Mutating a Nanobody Against Nuclease YbcO

The target was nuclease YbcO: MRQSKLTKAARGRECQVRIPGVCSGNPETTVLAHYRMAGTCGTGSKPHDLQGAWACSGCHDACDGRSKAVDRATARQYHAEGVMRTQALLISEGLVAA

The starting nanobody, numbered sequentially rather than by an antibody scheme, was: QVQLVETGGGLVQAGGSLRLSCAASGNISSFNWMGWYRQAPGKQRELVAAIQKYGITLYADSVQGRFTISRDNAKNAVYLQMNSLTPEDTAVYFCNAMRISSGGSYEFYDYWGQGTQVTVSS

The predicted pose of the binder on its target:
């Protein structure tokens, strides 16, 4: 199985989700954490990597609902903002074209 | 200096609709994202909707399917169409614009409007 270009680009990158008290800040753990919206999943053939955020393991767990340190709504807010920052970086670095 | 001016707020009955507008003093294509946040009394400011300069949109769970964000480059404005409003949507709505630095450092700059009140009565 081949990883997408965007999944590979997350490796070693600074976390953009940055949930206080959850974020480790360890770039070694950073993955692309997909932000799923109702109505954008389940009808397409592949997930949209552009709707993902660079997230360290702590923030990734929170985004997936596996952290007790943050409520679900708060984690979703930080995740969405992480997507915004990540997309801006990807475009600025030339990894994603308009 | 970037200025963002919101219009379109007001009082509406539950089930009703409003359309918010955000006019920018600078060219909106210079921003990576524009969008709307809201803040109800005693609560943290929360993202409502955002639109990327190339058209990708992002919505909070609580508004997905009811709100639509759009942009009009000719009018240099961003809009939020709010349908099926409930009292839980009552808040001050702020226009936001974000851009990344164009230099060698990747710093994020946020710009905010003064806000417009939306009140949804039951």
């Amino acid at each position: 199985m081949r990883q997408s270009k965007l999944t590979k680009a997350a490796r070693g990158r600074e976390c953009q989700v940055r949930i206080p008290g959850v974020c480790s800040g360890n770039p070694e753990t950073t993955v692309l954490a997909h932000y799923r919206m109702a109505g954008t999943c389940g009808t397409g053939s592949k997930p949209h990597d552009l709707q993902g955020a660079w997230a360290c393991s702590g923030c990734h767990d929170a985004c997936d609902g596996r952290s007790k340190a943050v409520d679900r709504a708060t984690a979703r807010q930080y995740h969405a903002e992480g997507v915004m920052r990540t997309q801006a970086l990807l475009i600025s670095e030339g990894l994603v074209a308009a | 200096q970037v200025q963002l001016v919101e219009t379109g707020g007001g009082l509406v009955q539950a089930g009703g609709s409003l359309r918010l507008s955000c006019a920018a003093s600078g060219n909106i294509s210079s921003f990576n994202w524009m969008g709307w946040y809201r803040q109800a009394p005693g609560k943290q400011r929360e993202l409502v909707a955002a639109i990327q300069k190339y058209g990708i949109t992002l919505y909070a769970d609580s508004v997905q399917g009811r709100f639509t964000i759009s942009r009009d480059n000719a009018k240099n404005a961003v809009y939020l169409q709010m349908n099926s409003l409930t009292p839980e949507d009552t808040a001050v709505y702020f226009c936001n614009a974000m851009r990344i630095s164009s230099g060698g450092s990747y710093e994020f700059y946020d710009y905010w409007g003064q806000g417009t009140q939306v009140t949804v009565s039951s």

All structures and binding effects described here come from computation, not measurement.

The first candidate made Tyr54→Leu/Ile100→Phe in the starting nanobody, which served as the parent sequence. Tyr54 had rested against target Ile91 and Ala98, and Ile100 against target Ala88, Leu89 and Ser92. This variant was predicted to lose much of its affinity. No reliable bound arrangement emerged, so the contacts could not show which mutation was responsible.

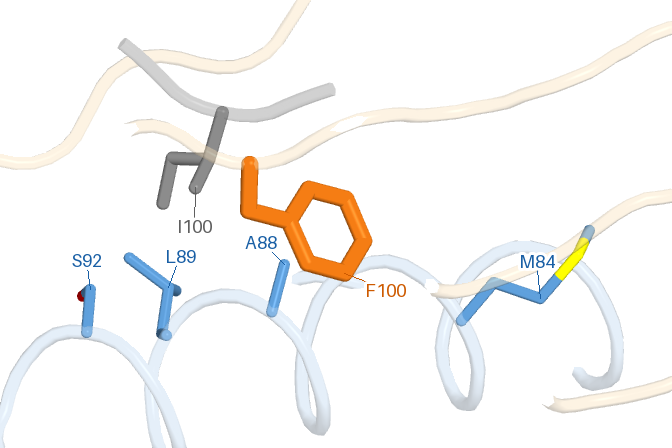
Ile100→Phe near target Ala88, Leu89 and Ser92, with the old side chain gray, the new one orange and target residues blue. The close-ups each come from a single predicted structure, whose polar contacts are dashed; the text follows the consensus of the predictions, so the two can differ.

Ile56→Tyr/Phe108→Arg replaced an isoleucine touching target Leu50 and a phenylalanine lying against target Arg85 and Leu89. The prediction was a much worse binder. Again the complex could not be modelled with confidence, although an arginine placed near target Arg85 might have been repelled.

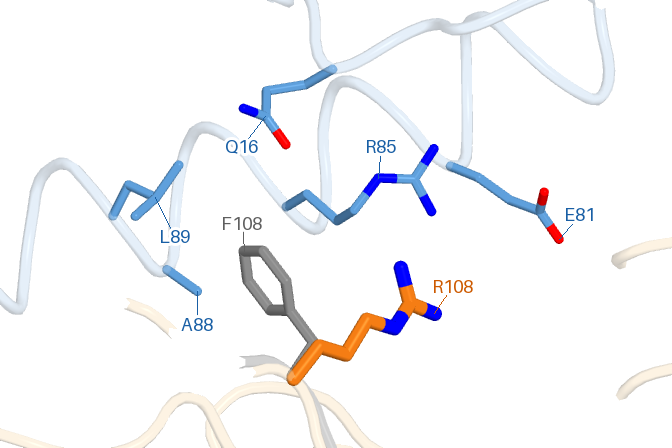
Phe108→Arg, laid onto the parent's pose, near target Arg85 and Leu89.

Tyr54→Leu/Thr57→Ile changed the ring contacting target Ile91 and Ala98, and a threonine that only grazed target Met37 and Gln51. The pair probably made a better binder, according to the calculation, and became the parent sequence. Leu54 kept both contacts, Ile57 remained peripheral, and binder Lys53 now reached target Ile91. Leucine may have fitted this nonpolar patch better, which also cast suspicion on Phe100 in the first candidate.

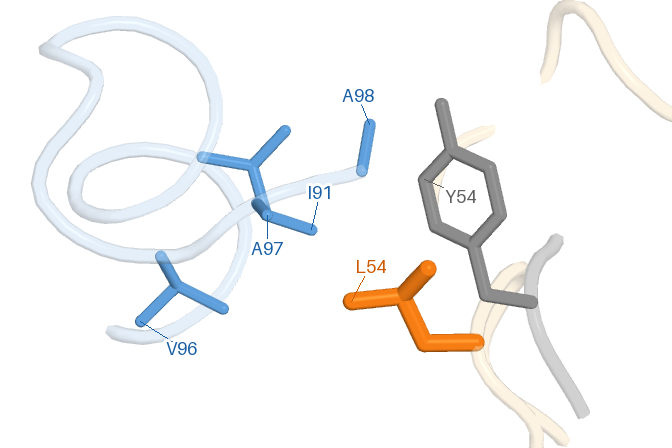
Tyr54→Leu near target Ile91 and Ala98.

In Asn32→Lys/Tyr106→Phe, the asparagine had touched target Ala88, and the tyrosine target Leu89, Ser92 and Glu93. Compared with the parent sequence, predicted binding was far weaker. Lys32 extended to target Ile91, while Phe106 lost Glu93. A charge beside nonpolar residues or the missing hydroxyl could have been the cause.

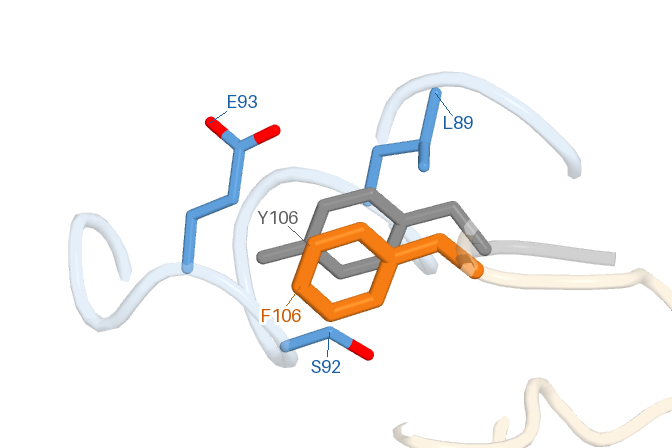
Tyr106→Phe near target Leu89, Ser92 and Glu93.

Trp33→Tyr/Tyr106→Arg altered the same tyrosine, along with a tryptophan that lay against target Met84 and Gln87 and hydrogen-bonded to the Met84 backbone. The variant gained predicted affinity and became the parent sequence. Tyr33 retained only the packing with Met84, but Arg106 lay along target Leu89 and hydrogen-bonded to the side chain and backbone of Ser92. These new bonds may have outweighed the losses.

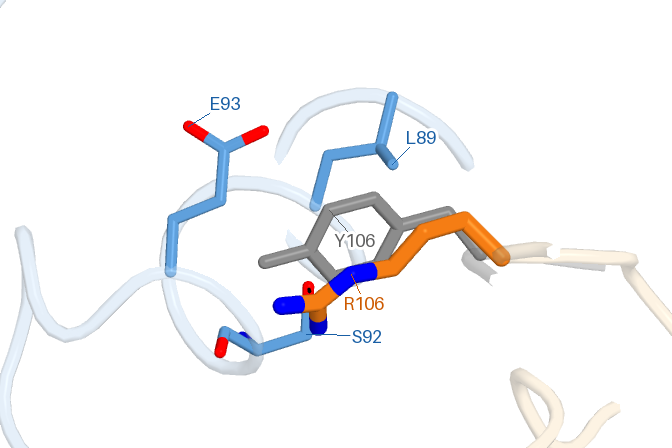
Tyr106→Arg near target Leu89, Ser92 and Glu93.

Next came Leu54→Tyr/Leu58→Tyr. Leu54 by now touched target Leu50, Gln87, Ile91 and Ala98, and Leu58 touched target Tyr35, Ala80, Val83 and Met84. The modelled result was a much worse binder. Tyr54 lost Leu50 and Gln87, while Tyr58 exchanged Tyr35 and Ala80 for Met37 and a hydrogen bond to Gln87. The larger, more polar side chains apparently fitted less well.

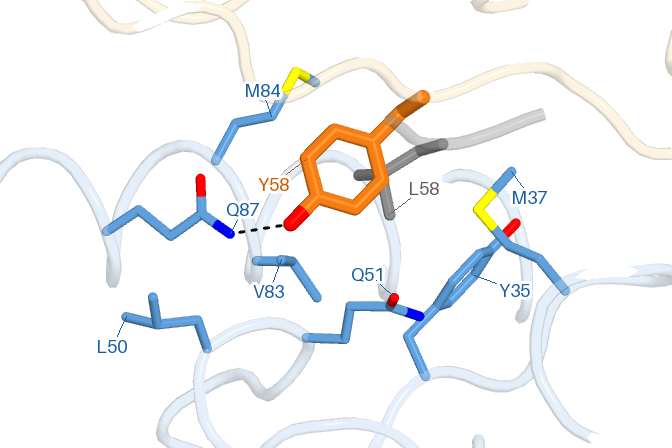
Leu58→Tyr near target Tyr35, Met37, Val83, Met84 and Gln87.

Ile100→Leu/Arg106→Val changed the isoleucine on target Ala88, Leu89 and Ser92, and the arginine bonded to Ser92. The change was computed to be probably neutral, and the parent sequence was kept. Leu100 held on to Ala88 and Leu89, whereas Val106 only brushed Leu89. The hydrogen bonds to Ser92 therefore seemed dispensable.

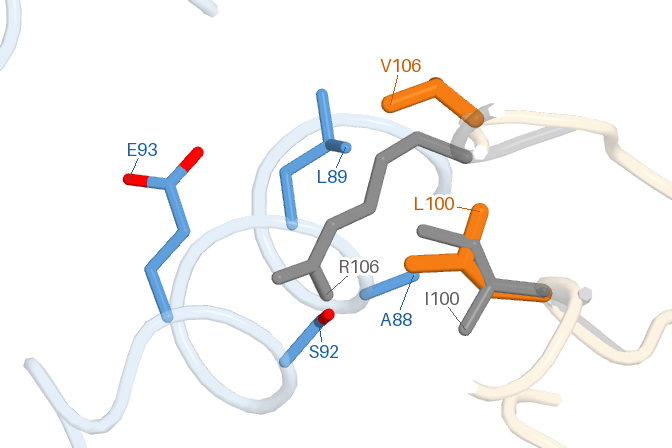
Ile100→Leu/Arg106→Val near target Ala88, Leu89 and Ser92.

Tyr33→Val/Tyr59→Trp/Phe108→Leu replaced three aromatic residues. Tyr33 had contacted target Met84, Tyr59 had touched target Met37 and made a backbone hydrogen bond to Tyr35, and Phe108 had covered target Arg85 and Leu89. Against the parent sequence, modelled binding was weaker. Val33 and Leu108 each added target Ala88, but Trp59 made little contact and binder Tyr37 lost its hydrogen bond to target Glu81, suggesting an unfavorable shift in the interface.

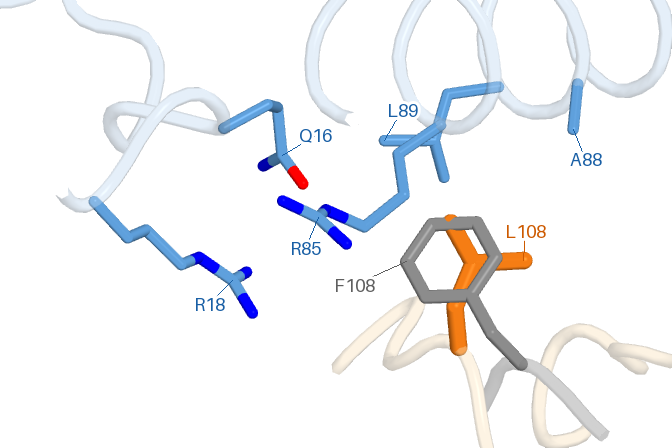
Phe108→Leu near target Arg85, Ala88 and Leu89.

Leu58→Phe/Tyr59→Thr changed the leucine on target Tyr35, Ala80, Val83 and Met84, and the tyrosine beside target Tyr35 and Met37. The variant was expected to keep its affinity, and was not adopted. Phe58 preserved the leucine's contacts, while Thr59 made no lasting ones. Position 58 evidently had room for a ring, so size alone was unlikely to explain the Tyr58 candidate.

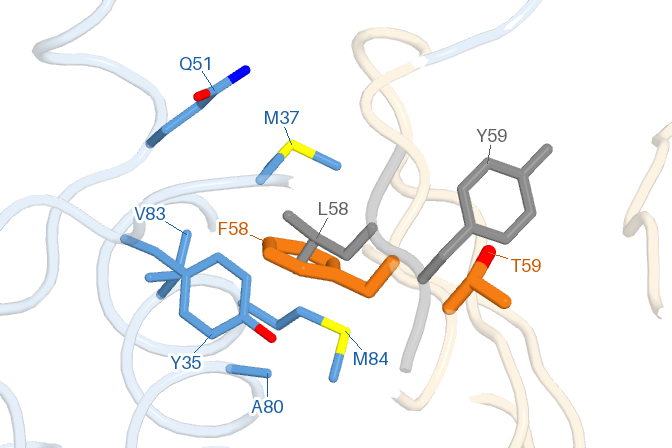
Leu58→Phe/Tyr59→Thr near target Tyr35, Met37, Val83 and Met84.

Tyr59→Phe/Arg106→Gly/Phe108→Arg altered the residues facing target Tyr35 and Met37, Leu89 and Ser92, and Arg85 and Leu89, respectively. The calculation gave a far worse binder. Phe59 behaved like the tyrosine, Gly106 lost contact, and Arg108 sat close to target Arg85. Repulsion between like charges was a likely contributor.

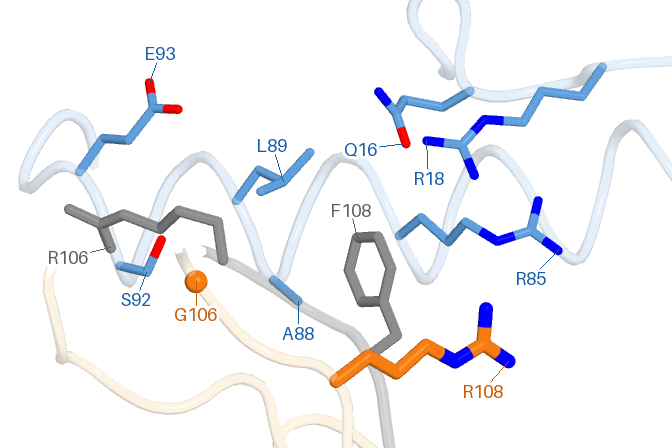
Phe108→Arg/Arg106→Gly near target Arg85, Leu89 and Ser92.

In Gln52→Phe/Tyr59→Arg, the glutamine had touched target Met84 and hydrogen-bonded to Gln87, and the tyrosine had engaged target Tyr35 and Met37. The prediction indicated a probably worse binder. Phe52 lay against target Val83, Met84 and Gln87 but had no polar group to keep the bond, and Arg59 made little contact. Since Thr59 had been tolerated, position 52 was the likelier cause.

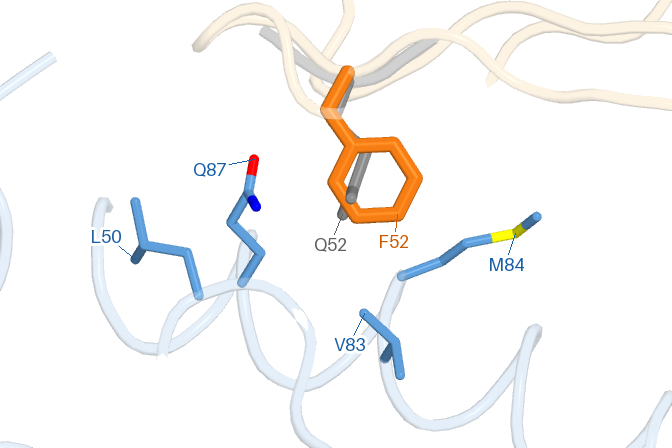
Gln52→Phe near target Val83, Met84 and Gln87.

Asn32→His/Arg106→Asp replaced the asparagine on target Ala88 and the arginine on target Leu89 and Ser92. Relative to the parent sequence, computed binding was much weaker. No trustworthy complex was obtained, so any explanation was tentative. Aspartate may have been repelled by target Glu93, or histidine may have fitted poorly.

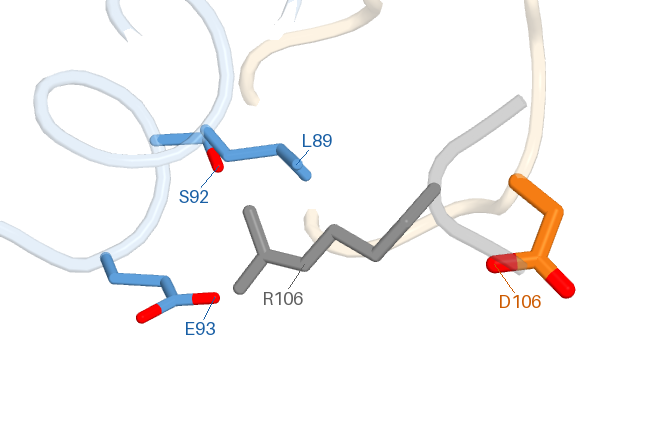
Arg106→Asp, laid onto the parent's pose, near target Leu89, Ser92 and Glu93.

Asn32→Leu/Lys53→Arg/Ile57→Tyr changed residues that touched target Ala88, touched Ile91 and skimmed Met37, respectively. The variant lost predicted affinity. Leu32 added target Gln87 and Ile91, and Tyr57 packed against Met37 and made a backbone hydrogen bond to Gln51. However, Arg53 lost contact, and binder Gln52 and Leu54 gave up some packing. The new contacts may have come at their neighbors' expense.

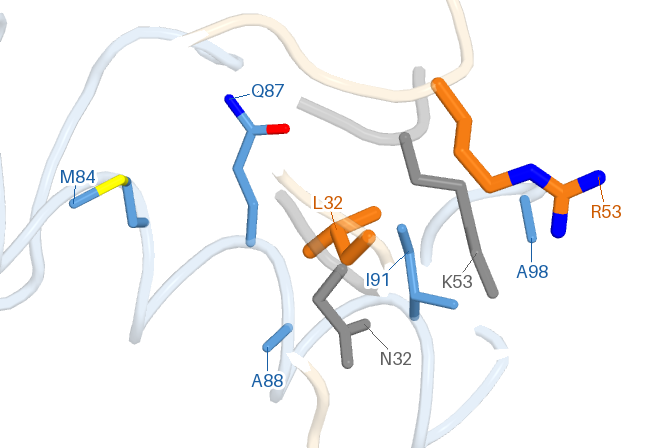
Asn32→Leu/Lys53→Arg near target Gln87, Ala88 and Ile91.

Leu58→Ile/Tyr59→Pro/Phe108→Leu altered the adjacent pair covering target Tyr35, Met37, Ala80, Val83 and Met84, and the ring on target Arg85 and Leu89. No real change in binding was predicted, and the parent sequence stayed. Ile58 kept only Tyr35 and Val83, Pro59 scarcely met the target, and Leu108 kept only Arg85. The contacts did not explain why these losses cost so little.

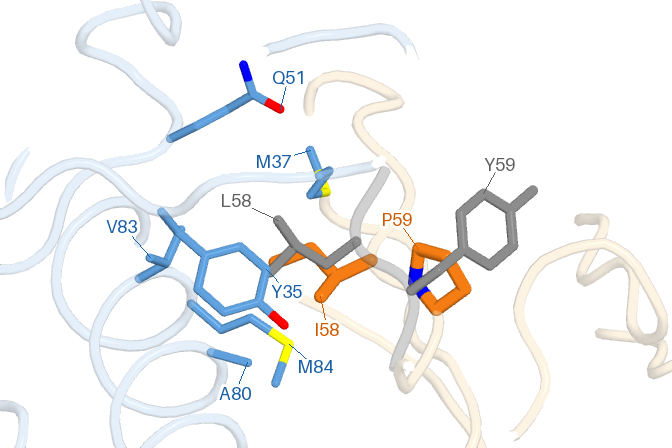
Leu58→Ile/Tyr59→Pro near target Tyr35, Met37, Val83 and Met84.

Asn32→Gly/Phe108→Tyr removed the side chain on target Ala88 and added a hydroxyl to the ring on target Arg85 and Leu89. The model pointed to what was probably a much worse binder. Gly32 hardly reached Ala88, while Tyr108 kept Arg85, lost Leu89 and hydrogen-bonded to target Gln16. Glycine may have loosened the first binding loop, though the two effects could not be separated.

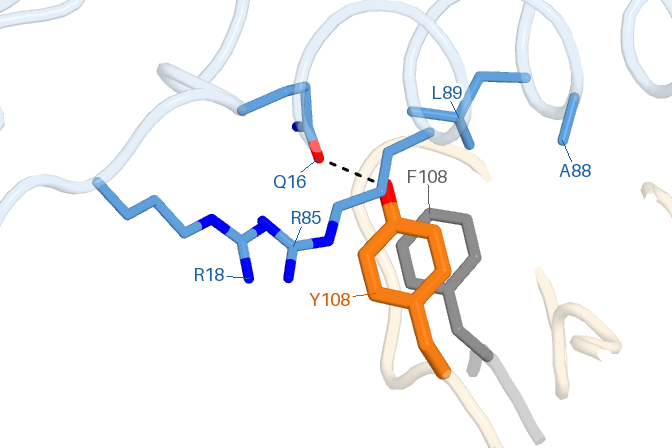
Phe108→Tyr near target Gln16, Arg85 and Leu89.

Leu54→Tyr/Phe108→Arg replaced the leucine among target Leu50, Gln87, Ile91 and Ala98, and the phenylalanine on target Arg85 and Leu89. Beside the parent sequence, it was predicted to bind far more weakly. The candidate had no dependable bound structure, but both mutations had already appeared in poor candidates, and charge repulsion at Arg85 remained plausible.

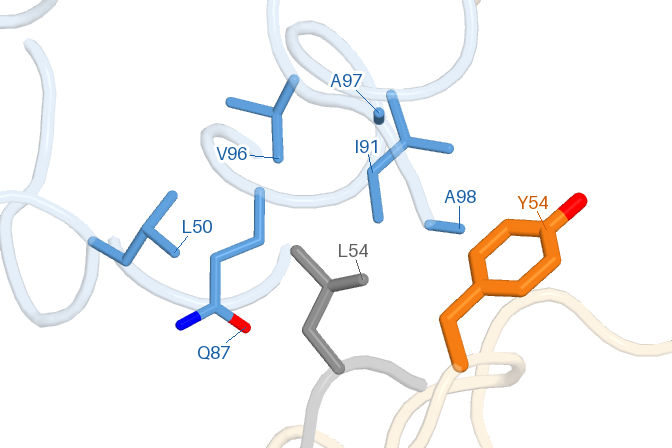
Leu54→Tyr near target Leu50, Gln87, Ile91 and Ala98.

Tyr33→Trp/Gln52→Ser/Phe108→Tyr changed residues that had contacted target Met84, Met84 and Gln87, and Arg85 and Leu89, respectively. The variant was computed to gain affinity and became the parent sequence. Trp33 regained its hydrogen bond to the Met84 backbone and touched target Val83, Met84 and Gln87. Ser52 kept the bond to Gln87, perhaps while leaving more room for tryptophan. Tyr108 hydrogen-bonded to the Arg85 backbone, and binder Arg106 traded target Ser92 for a salt bridge with Glu93. Tyr108's place in this candidate made Gly32 the likelier cause of the earlier loss.

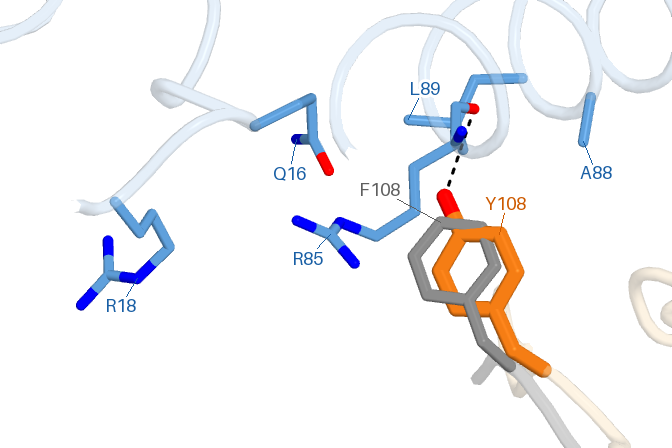
Phe108→Tyr near target Gln16, Arg85 and Leu89.

In Ile57→His/Arg106→His, the isoleucine had only grazed target Met37 and Gln51. The arginine had touched target Leu89 and paired with Glu93, but also lay near target Arg13. The forecast was essentially unchanged binding, so the parent sequence stood. His57 stayed peripheral and His106 kept only Leu89. Relief from repulsion by Arg13 may have offset the lost salt bridge.

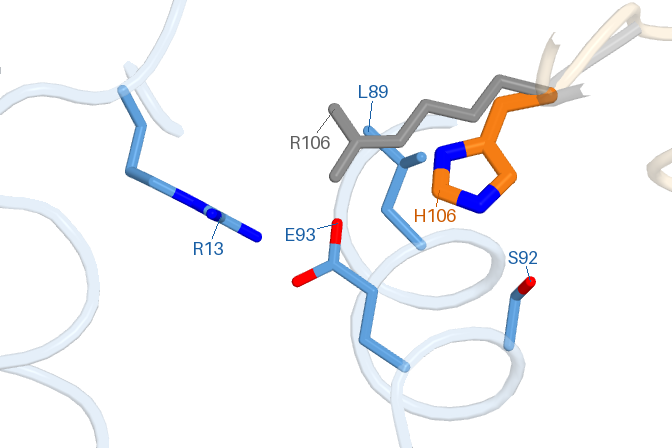
Arg106→His near target Arg13, Leu89 and Glu93.

Ala50→Pro/Lys53→Ile changed an alanine just within reach of target Met84 and a lysine resting on target Ile91. By prediction, the change was probably neutral, and it was not adopted. Pro50 packed against Met84, but binder Leu47 and Leu58 lost that contact, and Ile53 only skimmed Ile91. The gains and losses appeared to cancel.

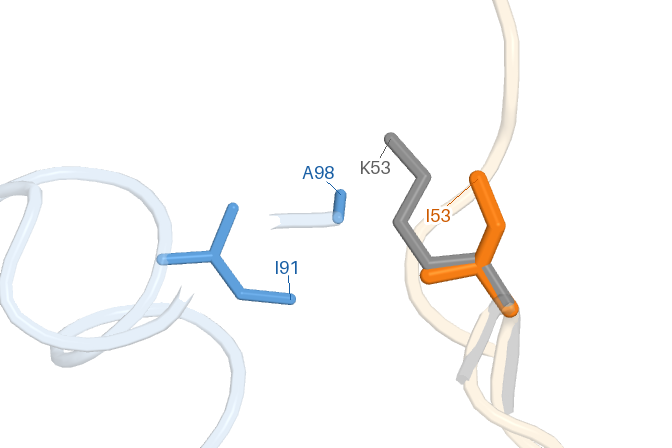
Lys53→Ile near target Ile91 and Ala98.

The best design overall was thus the parent sequence produced by Tyr33→Trp/Gln52→Ser/Phe108→Tyr. It differed from the start by Gln52→Ser/Tyr54→Leu/Thr57→Ile/Tyr106→Arg/Phe108→Tyr, had a confidently modelled interface, and was predicted to bind far better.

Its sequence was: QVQLVETGGGLVQAGGSLRLSCAASGNISSFNWMGWYRQAPGKQRELVAAISKLGIILYADSVQGRFTISRDNAKNAVYLQMNSLTPEDTAVYFCNAMRISSGGSREYYDYWGQGTQVTVSS

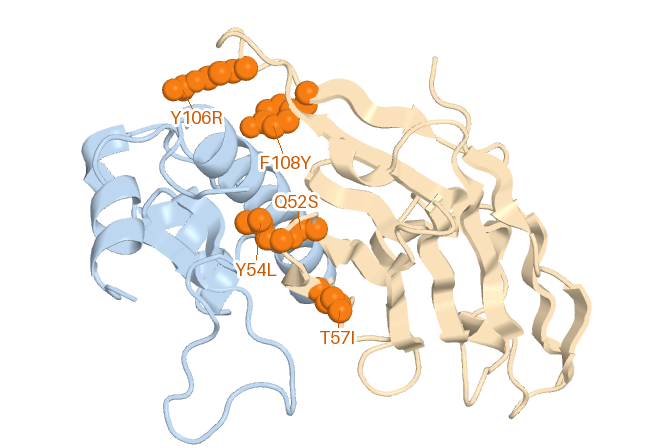
The final complex, with the target pale blue, the binder pale orange and side chains that differ from the start shown as orange spheres.

The predictions favored a binder that covered the target's helical surface from Ala80 to Glu93, centered on Met84, with largely nonpolar side chains. Binder Trp33, Leu58, Met98 and Ile100 carried this packing, while leucine at 54 bridged target Leu50 and Ile91. Position 58 also accepted phenylalanine or isoleucine, and position 100 leucine. Polar anchors came from a hydrogen-bonding residue at 52 facing target Gln87, and from the unchanged binder Tyr37 and Asp61 facing target Glu81 and Arg76. Position 108 suited an uncharged side chain against target Arg85, with tyrosine in the best design. Arginine served at 106, although valine and histidine were tolerated, and positions 57 and 59 allowed some variation.

The predictions disfavored arginine at binder position 108, every tested replacement of Asn32, and a return to tyrosine at 54. Phenylalanine at 52 or 100, tyrosine at 56 or 58, and aspartate or glycine at 106 also appeared only in poorer candidates. Because mutations were always made in groups, these preferences are inferences, best supported where they recurred.